The target is a BolA family transcriptional regulator from bacteria.

Target sequence: MEAQTIRALLEQAFPNAAELDVEDRTGTGDHFQVTVASAEFDGLSLLDQHRQVNAALAVPLGDGSIHELRISTKGTE

Starting minibinder sequence: QQLKELKKVLSKEQFDFYIDYVNGRGDASSKEAKKRATSIFRTLYRVAKSKKAKRLVLKSFREYEESGYTGVSYFLLEAAEYFVKYLNQ

Predicted complex (target, then binder):
Amino acid sequence: MEAQTIRALLEQAFPNAAELDVEDRTGTGDHFQVTVASAEFDGLSLLDQHRQVNAALAVPLGDGSIHELRISTKGTE
Amino acid sequence: QQLKELKKVLSKEQFDFYIDYVNGRGDASSKEAKKRATSIFRTLYRVAKSKKAKRLVLKSFREYEESGYTGVSYFLLEAAEYFVKYLNQ
Repeated sequence: MEAQTIRALLEQAFPNAAELDVEDRTGTGDHFQVTVASAEFDGLSLLDQHRQVNAALAVPLGDGSIHELRISTKGTE
Repeated sequence: QQLKELKKVLSKEQFDFYIDYVNGRGDASSKEAKKRATSIFRTLYRVAKSKKAKRLVLKSFREYEESGYTGVSYFLLEAAEYFVKYLNQ
């Protein structure tokens, strides 16, 4: 799976993200590091922030396109 | 707070791994991350005093397995939340 496809899914879920980055950590198209900074995360627990990222990527997580997903989230405060 | 309770029951190595991975700073290989995450689930399961906490921590670990071990931080955060939430039940 291409990192740009992952980015597009995150852009759909977080259209106003202050930061949005996707890295294919291994170059093999199945190990990703994602970074999302969004005002929508302000006041949310880290688990709830991670839940939203997982929900945005539910399809590639569920069909096995992603073997590892490392998540960094923060609010904009 | 959750981190204080986790620090009480996790080893320093487990706690540092947890902190790195839930904050997106983890850099272990996928195999090493799976091994270390599994040890944390095992510790939380073993030390949980509540049957509900044990069941929910185990459920989170099984979901982690069923996912193909893809979401280390997500499932660890979930298990930690269950562990802390039901400490007194």

All structures, and all judgments of how a mutation affects binding, are computed rather than measured.

## Candidate 1

One would expect the p.Tyr21Gln/p.Tyr69Ala variant to bind more weakly than the starting design, which is the initial baseline. Binder Tyr21 originally lies against and hydrogen-bonds to target Arg70, while binder Tyr69 only grazes target His67. The variant cannot be placed reliably on the target, and the effects of removing the two rings cannot be separated.

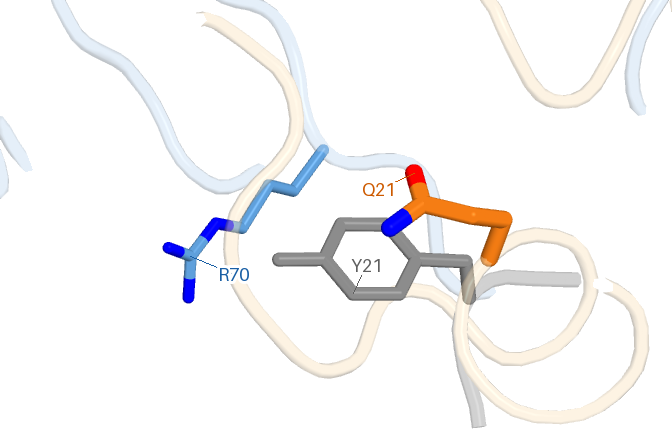
The p.Tyr21Gln site, with the old side chain in gray, the new one in orange and target Arg70 in blue. Here and below, any dashes link polar atoms that lie close in one sampled model; the discussion ignores those that don't recur across predictions.

## Candidate 2

The p.Ser30Glu mutation is likely a setback. Ser30, in binder helix 3, hydrogen-bonds to target His31 and Glu68, whereas the variant yields no dependable binding geometry. A longer, negatively charged side chain may crowd this site and repel Glu68.

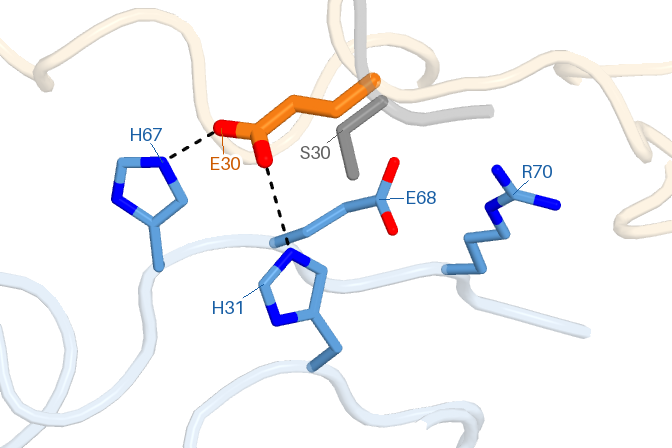
The p.Ser30Glu site with target His31, His67, Glu68 and Arg70.

## Candidate 3

With p.Gly71Asn/p.Tyr74Leu/p.Glu78Trp in place, predicted binding is much stronger, and this variant becomes the baseline. Binder loop residue 71 exchanges a marginal contact with target Leu69 for a hydrogen bond to target Asn54. In binder helix 5, Leu74 keeps the tyrosine's packing against target His50, Arg51 and Asn54 but gives up Leu47. Binder Trp78 rests on target Leu47 and Arg51, which the glutamate hardly reached. The binder plausibly fits this target helix better, although the comparison credits no single mutation.

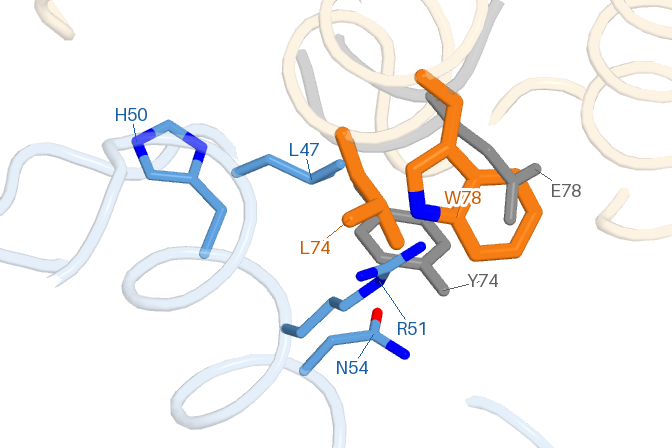
The p.Tyr74Leu/p.Glu78Trp sites with target Leu47, His50, Arg51 and Asn54.

## Candidate 4

In silico, the affinity of the p.Tyr69Leu variant declines sharply relative to the baseline. Both side chains at this binder loop position merely brush target His67, so the contacts do not explain the loss.

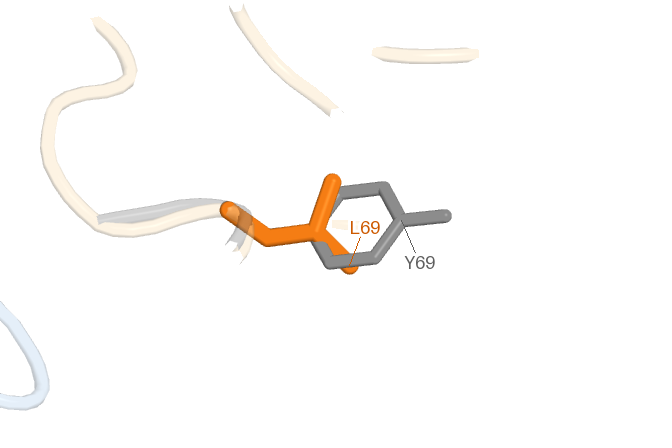
The p.Tyr69Leu site, with no target residue near enough to draw.

## Candidate 5

In the p.Tyr21Glu variant, the modelled interaction is weakened. Binder residue 21 still lies against target Arg70, with a salt bridge replacing the hydrogen bond, while binder Trp78 loses its packing against target Arg51. An exposed charge pair, competing with water, may be worth less here than an aromatic ring against the arginine.

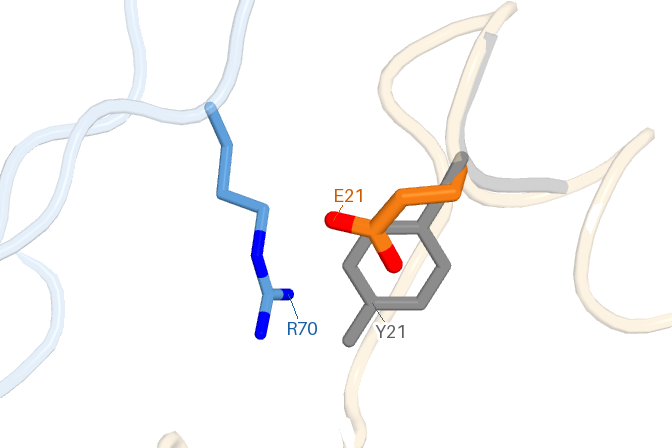
The p.Tyr21Glu site with target Arg70.

## Candidate 6

Carrying p.Tyr21Glu/p.Thr70Ala/p.Leu74Phe, the design is predicted to be a much weaker binder than the baseline. Binder Glu21 again pairs with target Arg70, and binder Ala70 retains the threonine's contact with target His67 and its backbone hydrogen bond with target Leu69. Binder Phe74 adds target Leu47 to the leucine's contacts. The contacts offer no clear reason for so large a loss.

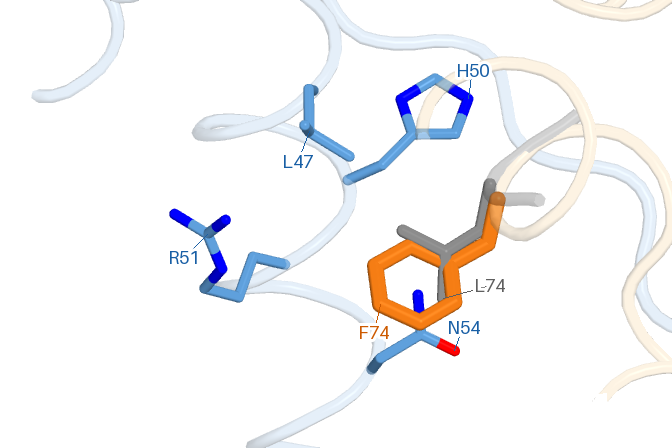
The p.Leu74Phe site with target Leu47, His50, Arg51 and Asn54.

## Candidate 7

One would expect the p.Tyr21Glu/p.Thr70Ala variant to bind more weakly than the baseline. Binder Glu21 forms a salt bridge with target Arg70 but lacks the tyrosine's packing. Binder Ala70 keeps the backbone bond to target Leu69 and loses His67, while binder Gly24 gains a backbone bond to target Ile71. The penalty is milder than in candidate 6, which differs only by Phe74, suggesting that leucine fits there better than a bulkier, rigid ring.

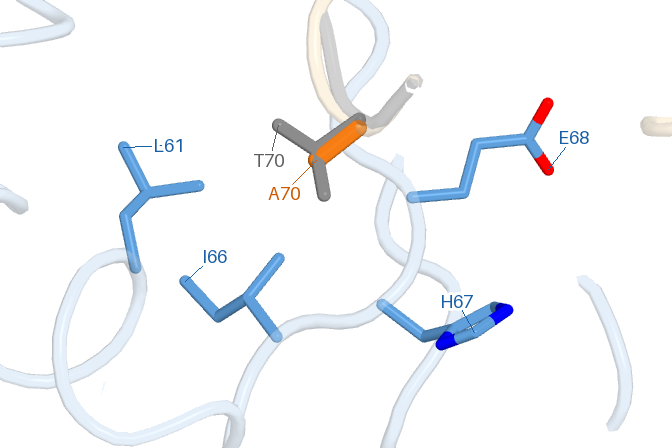
The p.Thr70Ala site with target Leu61, Ile66, His67 and Glu68.

## Candidate 8

The p.Trp78Glu mutation is likely an improvement and is carried into the baseline. The restored binder glutamate lies against target Leu47, as the tryptophan did, and replaces packing against target Arg51 with a salt bridge. Charge pairing seems to suit this arginine better than aromatic bulk. Only p.Gly71Asn/p.Tyr74Leu now distinguishes the design from the start, so the gain in candidate 3 does not require tryptophan.

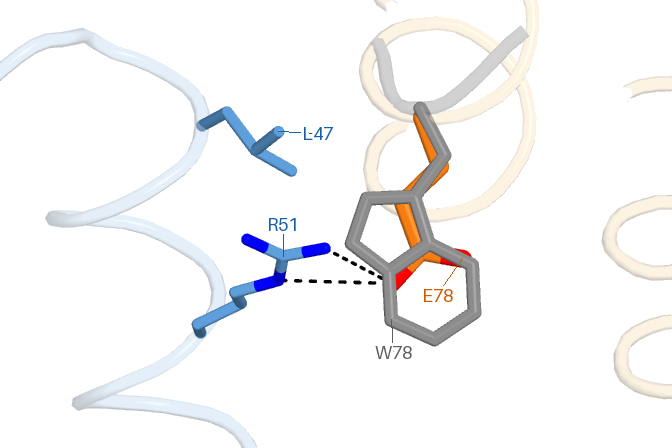
The p.Trp78Glu site with target Leu47 and Arg51.

## Candidate 9

With p.Ala28Ser/p.Asn71Phe/p.Glu78Gly in place, predicted binding is much weaker than for the baseline. Beforehand, the backbone of binder Ala28 hydrogen-bonds to target Arg70, binder Asn71 bonds to target Asn54, and binder Glu78 engages target Leu47 and Arg51. No reliable complex emerges for the variant. Losing the polar side chains at 71 and 78 is a plausible cause, but no mutation is isolated.

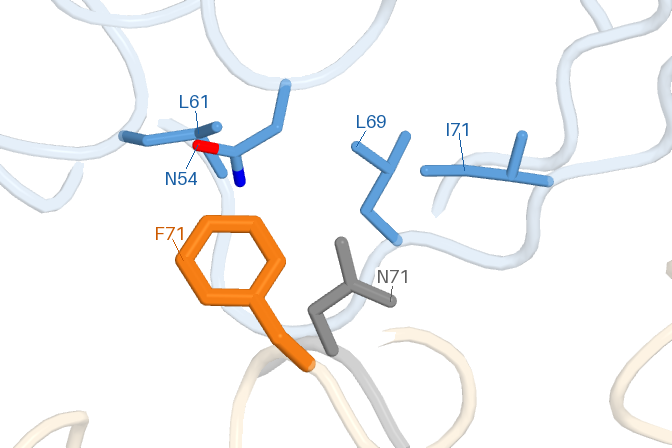
The p.Asn71Phe site with target Asn54, Leu61, Leu69 and Ile71.

## Candidate 10

The computed affinity of the p.Ser29Asp/p.Thr70Ile variant falls below that of the baseline. Binder Asp29, like the serine, only skims target Arg70 and forms no salt bridge. Binder Ile70 preserves most of the threonine's contacts but loses target Leu61. Either mutation could be responsible.

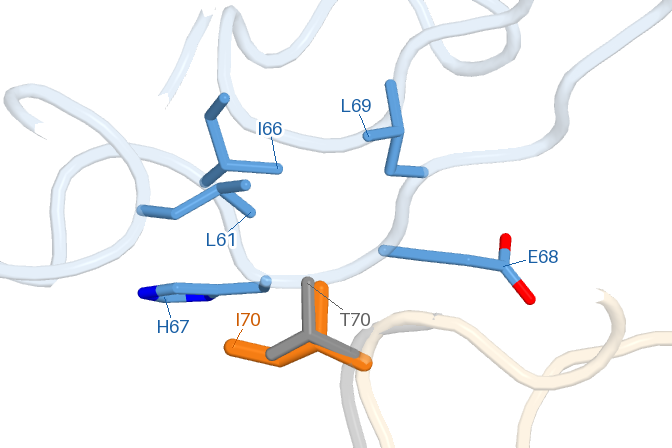
The p.Thr70Ile site with target Leu61, Ile66, His67, Glu68 and Leu69.

## Candidate 11

In the p.Tyr69Leu variant of the current baseline, the predicted interaction is greatly weakened. Contact with target His67 remains marginal. Elsewhere, the backbone of binder Asn23 gains a hydrogen bond to target Ser72, and binder Glu78 loses its packing against target Leu47. Together with candidate 4, this suggests an indirect role for the tyrosine, perhaps in shaping its loop.

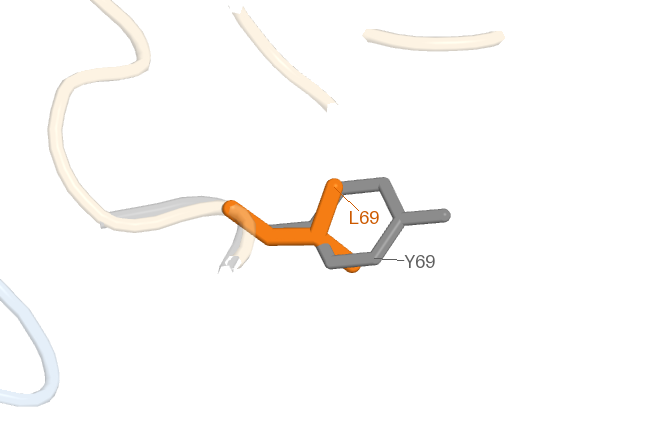
The p.Tyr69Leu site, with no target residue within drawing range.

## Candidate 12

Carrying p.Val22Phe/p.Asp27Tyr, the design is expected to bind far less tightly than the baseline. Binder Phe22 keeps the valine's contact with target Leu46, but packing replaces the backbone hydrogen bond to target His50. Binder residue 27 stays at the fringe of target Arg70. Binder Tyr21 loses its hydrogen bond to that arginine, and binder Leu74 and Glu78 lose packing against target His50 and Leu47, respectively. The added bulk may unsettle the wider interface.

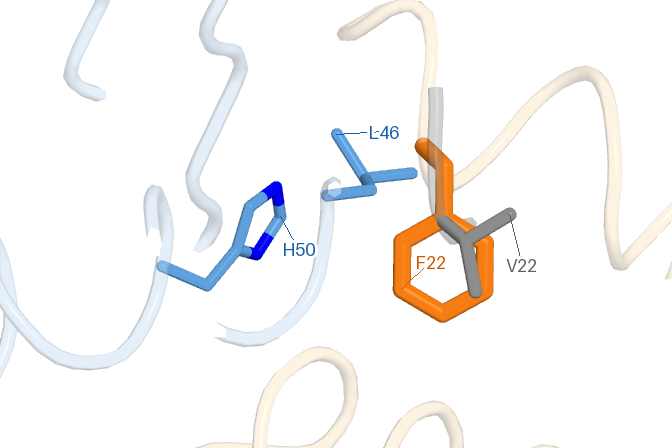
The p.Val22Phe site with target Leu46 and His50.

## Candidate 13

One would expect the p.Gly24Tyr variant to bind much more weakly than the baseline. The binder's loop glycine lightly contacts target strand residues Gln33, Ile71 and Ser72, whereas tyrosine presses against Arg70 and Ile71. Binder Asn23 gains contacts, but binder Tyr21 and Gly26 lose their hold on target Arg70. Glycine probably permits a close approach or a backbone shape that tyrosine disrupts.

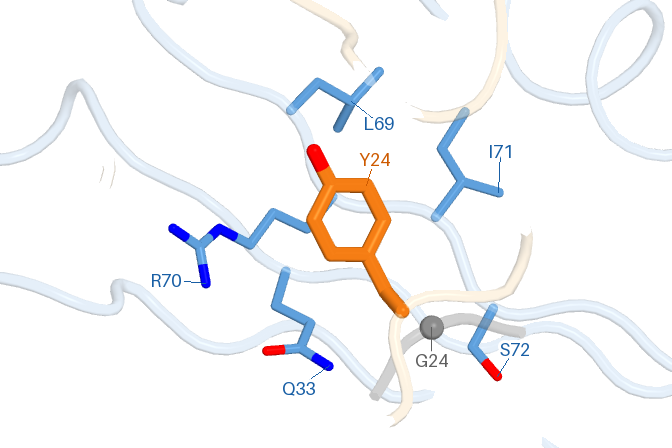
The p.Gly24Tyr site with target Gln33, Leu69, Arg70, Ile71 and Ser72.

## Candidate 14

The p.Asn23Ile mutation is likely a major setback. Both residues make only glancing contact with target Leu46 and Ser72, but neighbouring binder Val22 loses its backbone hydrogen bond to target His50. The β-branched isoleucine may distort the end of binder helix 2.

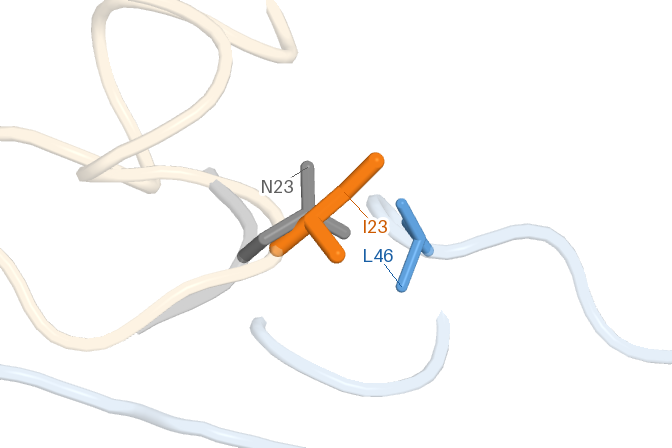
The p.Asn23Ile site with target Leu46.

## Candidate 15

With p.Thr70Ala/p.Val72Gly in place, predicted binding is stronger, and both mutations enter the baseline. Binder Ala70 sheds the threonine's packing against target Leu61, Ile66, His67 and Glu68 but keeps the backbone bond with Leu69. Binder residue 72 has no persistent target contact in either form. The backbones of binder Gly24 and Ala28 gain hydrogen bonds to target Ile71 and Arg25, respectively, while binder Tyr21 and Gly26 lose theirs to target Arg70. Smaller side chains may let the binder settle differently, though neither mutation is tested alone.

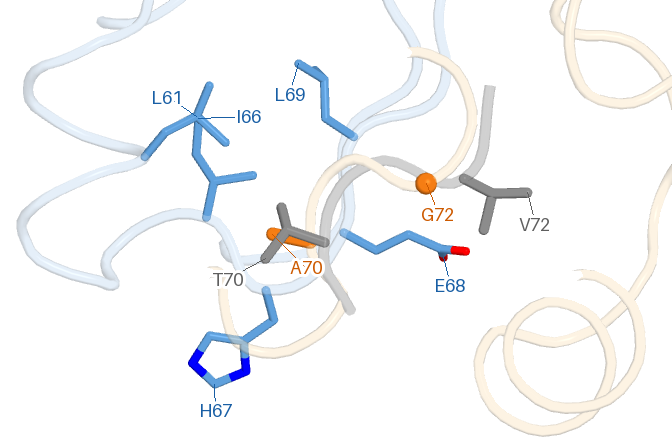
The p.Thr70Ala/p.Val72Gly sites with target Leu61, Ile66, His67, Glu68 and Leu69.

## Candidate 16

In silico, the affinity of the p.Ser73Asn variant drops steeply from the baseline. Binder Ser73 hydrogen-bonds to target His50, whereas asparagine bonds to the backbone of target Ile71. Binder Tyr21 and Val22 also lose their packing against target Arg70 and Leu46, respectively, suggesting that the longer side chain displaces binder helix 2.

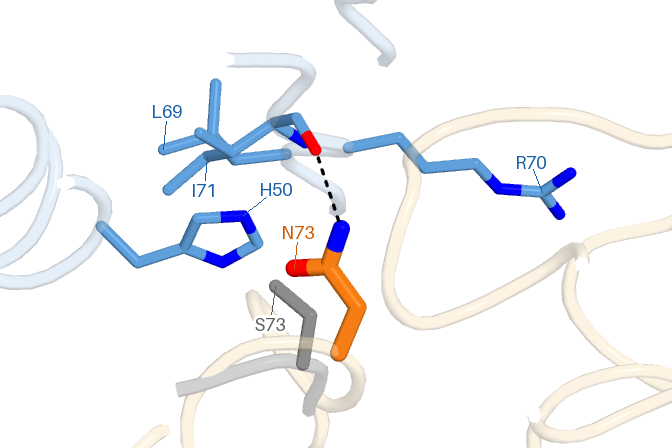
The p.Ser73Asn site with target His50, Leu69, Arg70 and Ile71.

## Candidate 17

In the p.Tyr21Glu/p.Tyr69Gly variant, the modelled interaction is weaker than in the baseline. Binder Glu21 has no lasting target contact to replace the tyrosine's packing against target Arg70, and binder residue 69 still only grazes target His67. Binder Gly26 regains its bond to Arg70, but binder Ala28 loses its bond to target Arg25, and binder Leu74 its packing against target His50. Either tyrosine replacement could contribute.

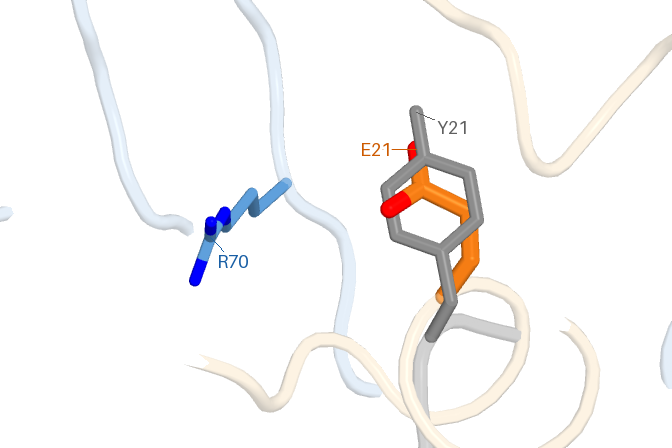
The p.Tyr21Glu site beside target Arg70.

## Final design and target preferences

The best design overall is candidate 15, which carries p.Thr70Ala/p.Gly71Asn/p.Val72Gly/p.Tyr74Leu relative to the start. It is predicted to bind much more strongly than the starting design, through a confidently modelled interface.

Final sequence: QQLKELKKVLSKEQFDFYIDYVNGRGDASSKEAKKRATSIFRTLYRVAKSKKAKRLVLKSFREYEESGYANGSLFLLEAAEYFVKYLNQ

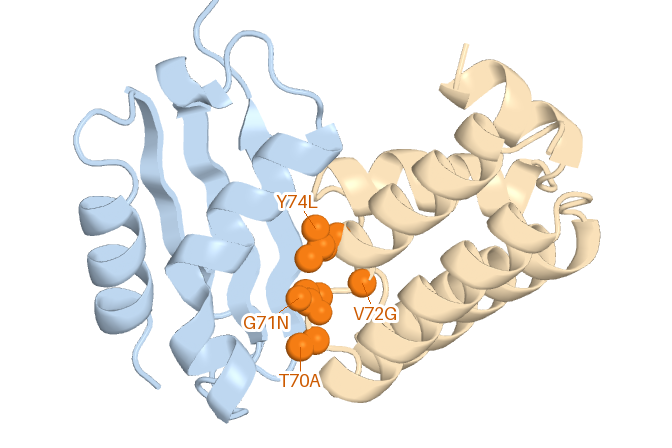
The final complex, with the target in pale blue, the binder in pale orange and side chains that differ from the start as orange spheres.

Against the target helix spanning Leu46 to Asn54, the predictions favor moderately sized aliphatic residues at binder positions 22, 74 and 77, with binder Glu81 adding packing against target Leu47. They also favor well-matched polar partners: binder Asn71 for target Asn54, the short binder Ser73 for target His50, and the acidic binder Glu78 for target Arg51.

Along the target strands, the favored design relies largely on backbone hydrogen bonds from binder Asn23, Gly24, Ala28 and Ala70. These are supported by the aromatic binder Tyr21 against target Arg70 and the small, polar binder Ser30 beside target His31 and Glu68. Binder Ala70 and Gly72 are favored as a pair, and binder Tyr69 appears worth keeping despite its minimal target contact.

In the binder, the predictions disfavor glutamate at 21 or 30, isoleucine at 23, tyrosine at 24, leucine at 69, asparagine at 73 and phenylalanine at 74. Phenylalanine at 22 or 71 is also suspect, although each appears only alongside other mutations.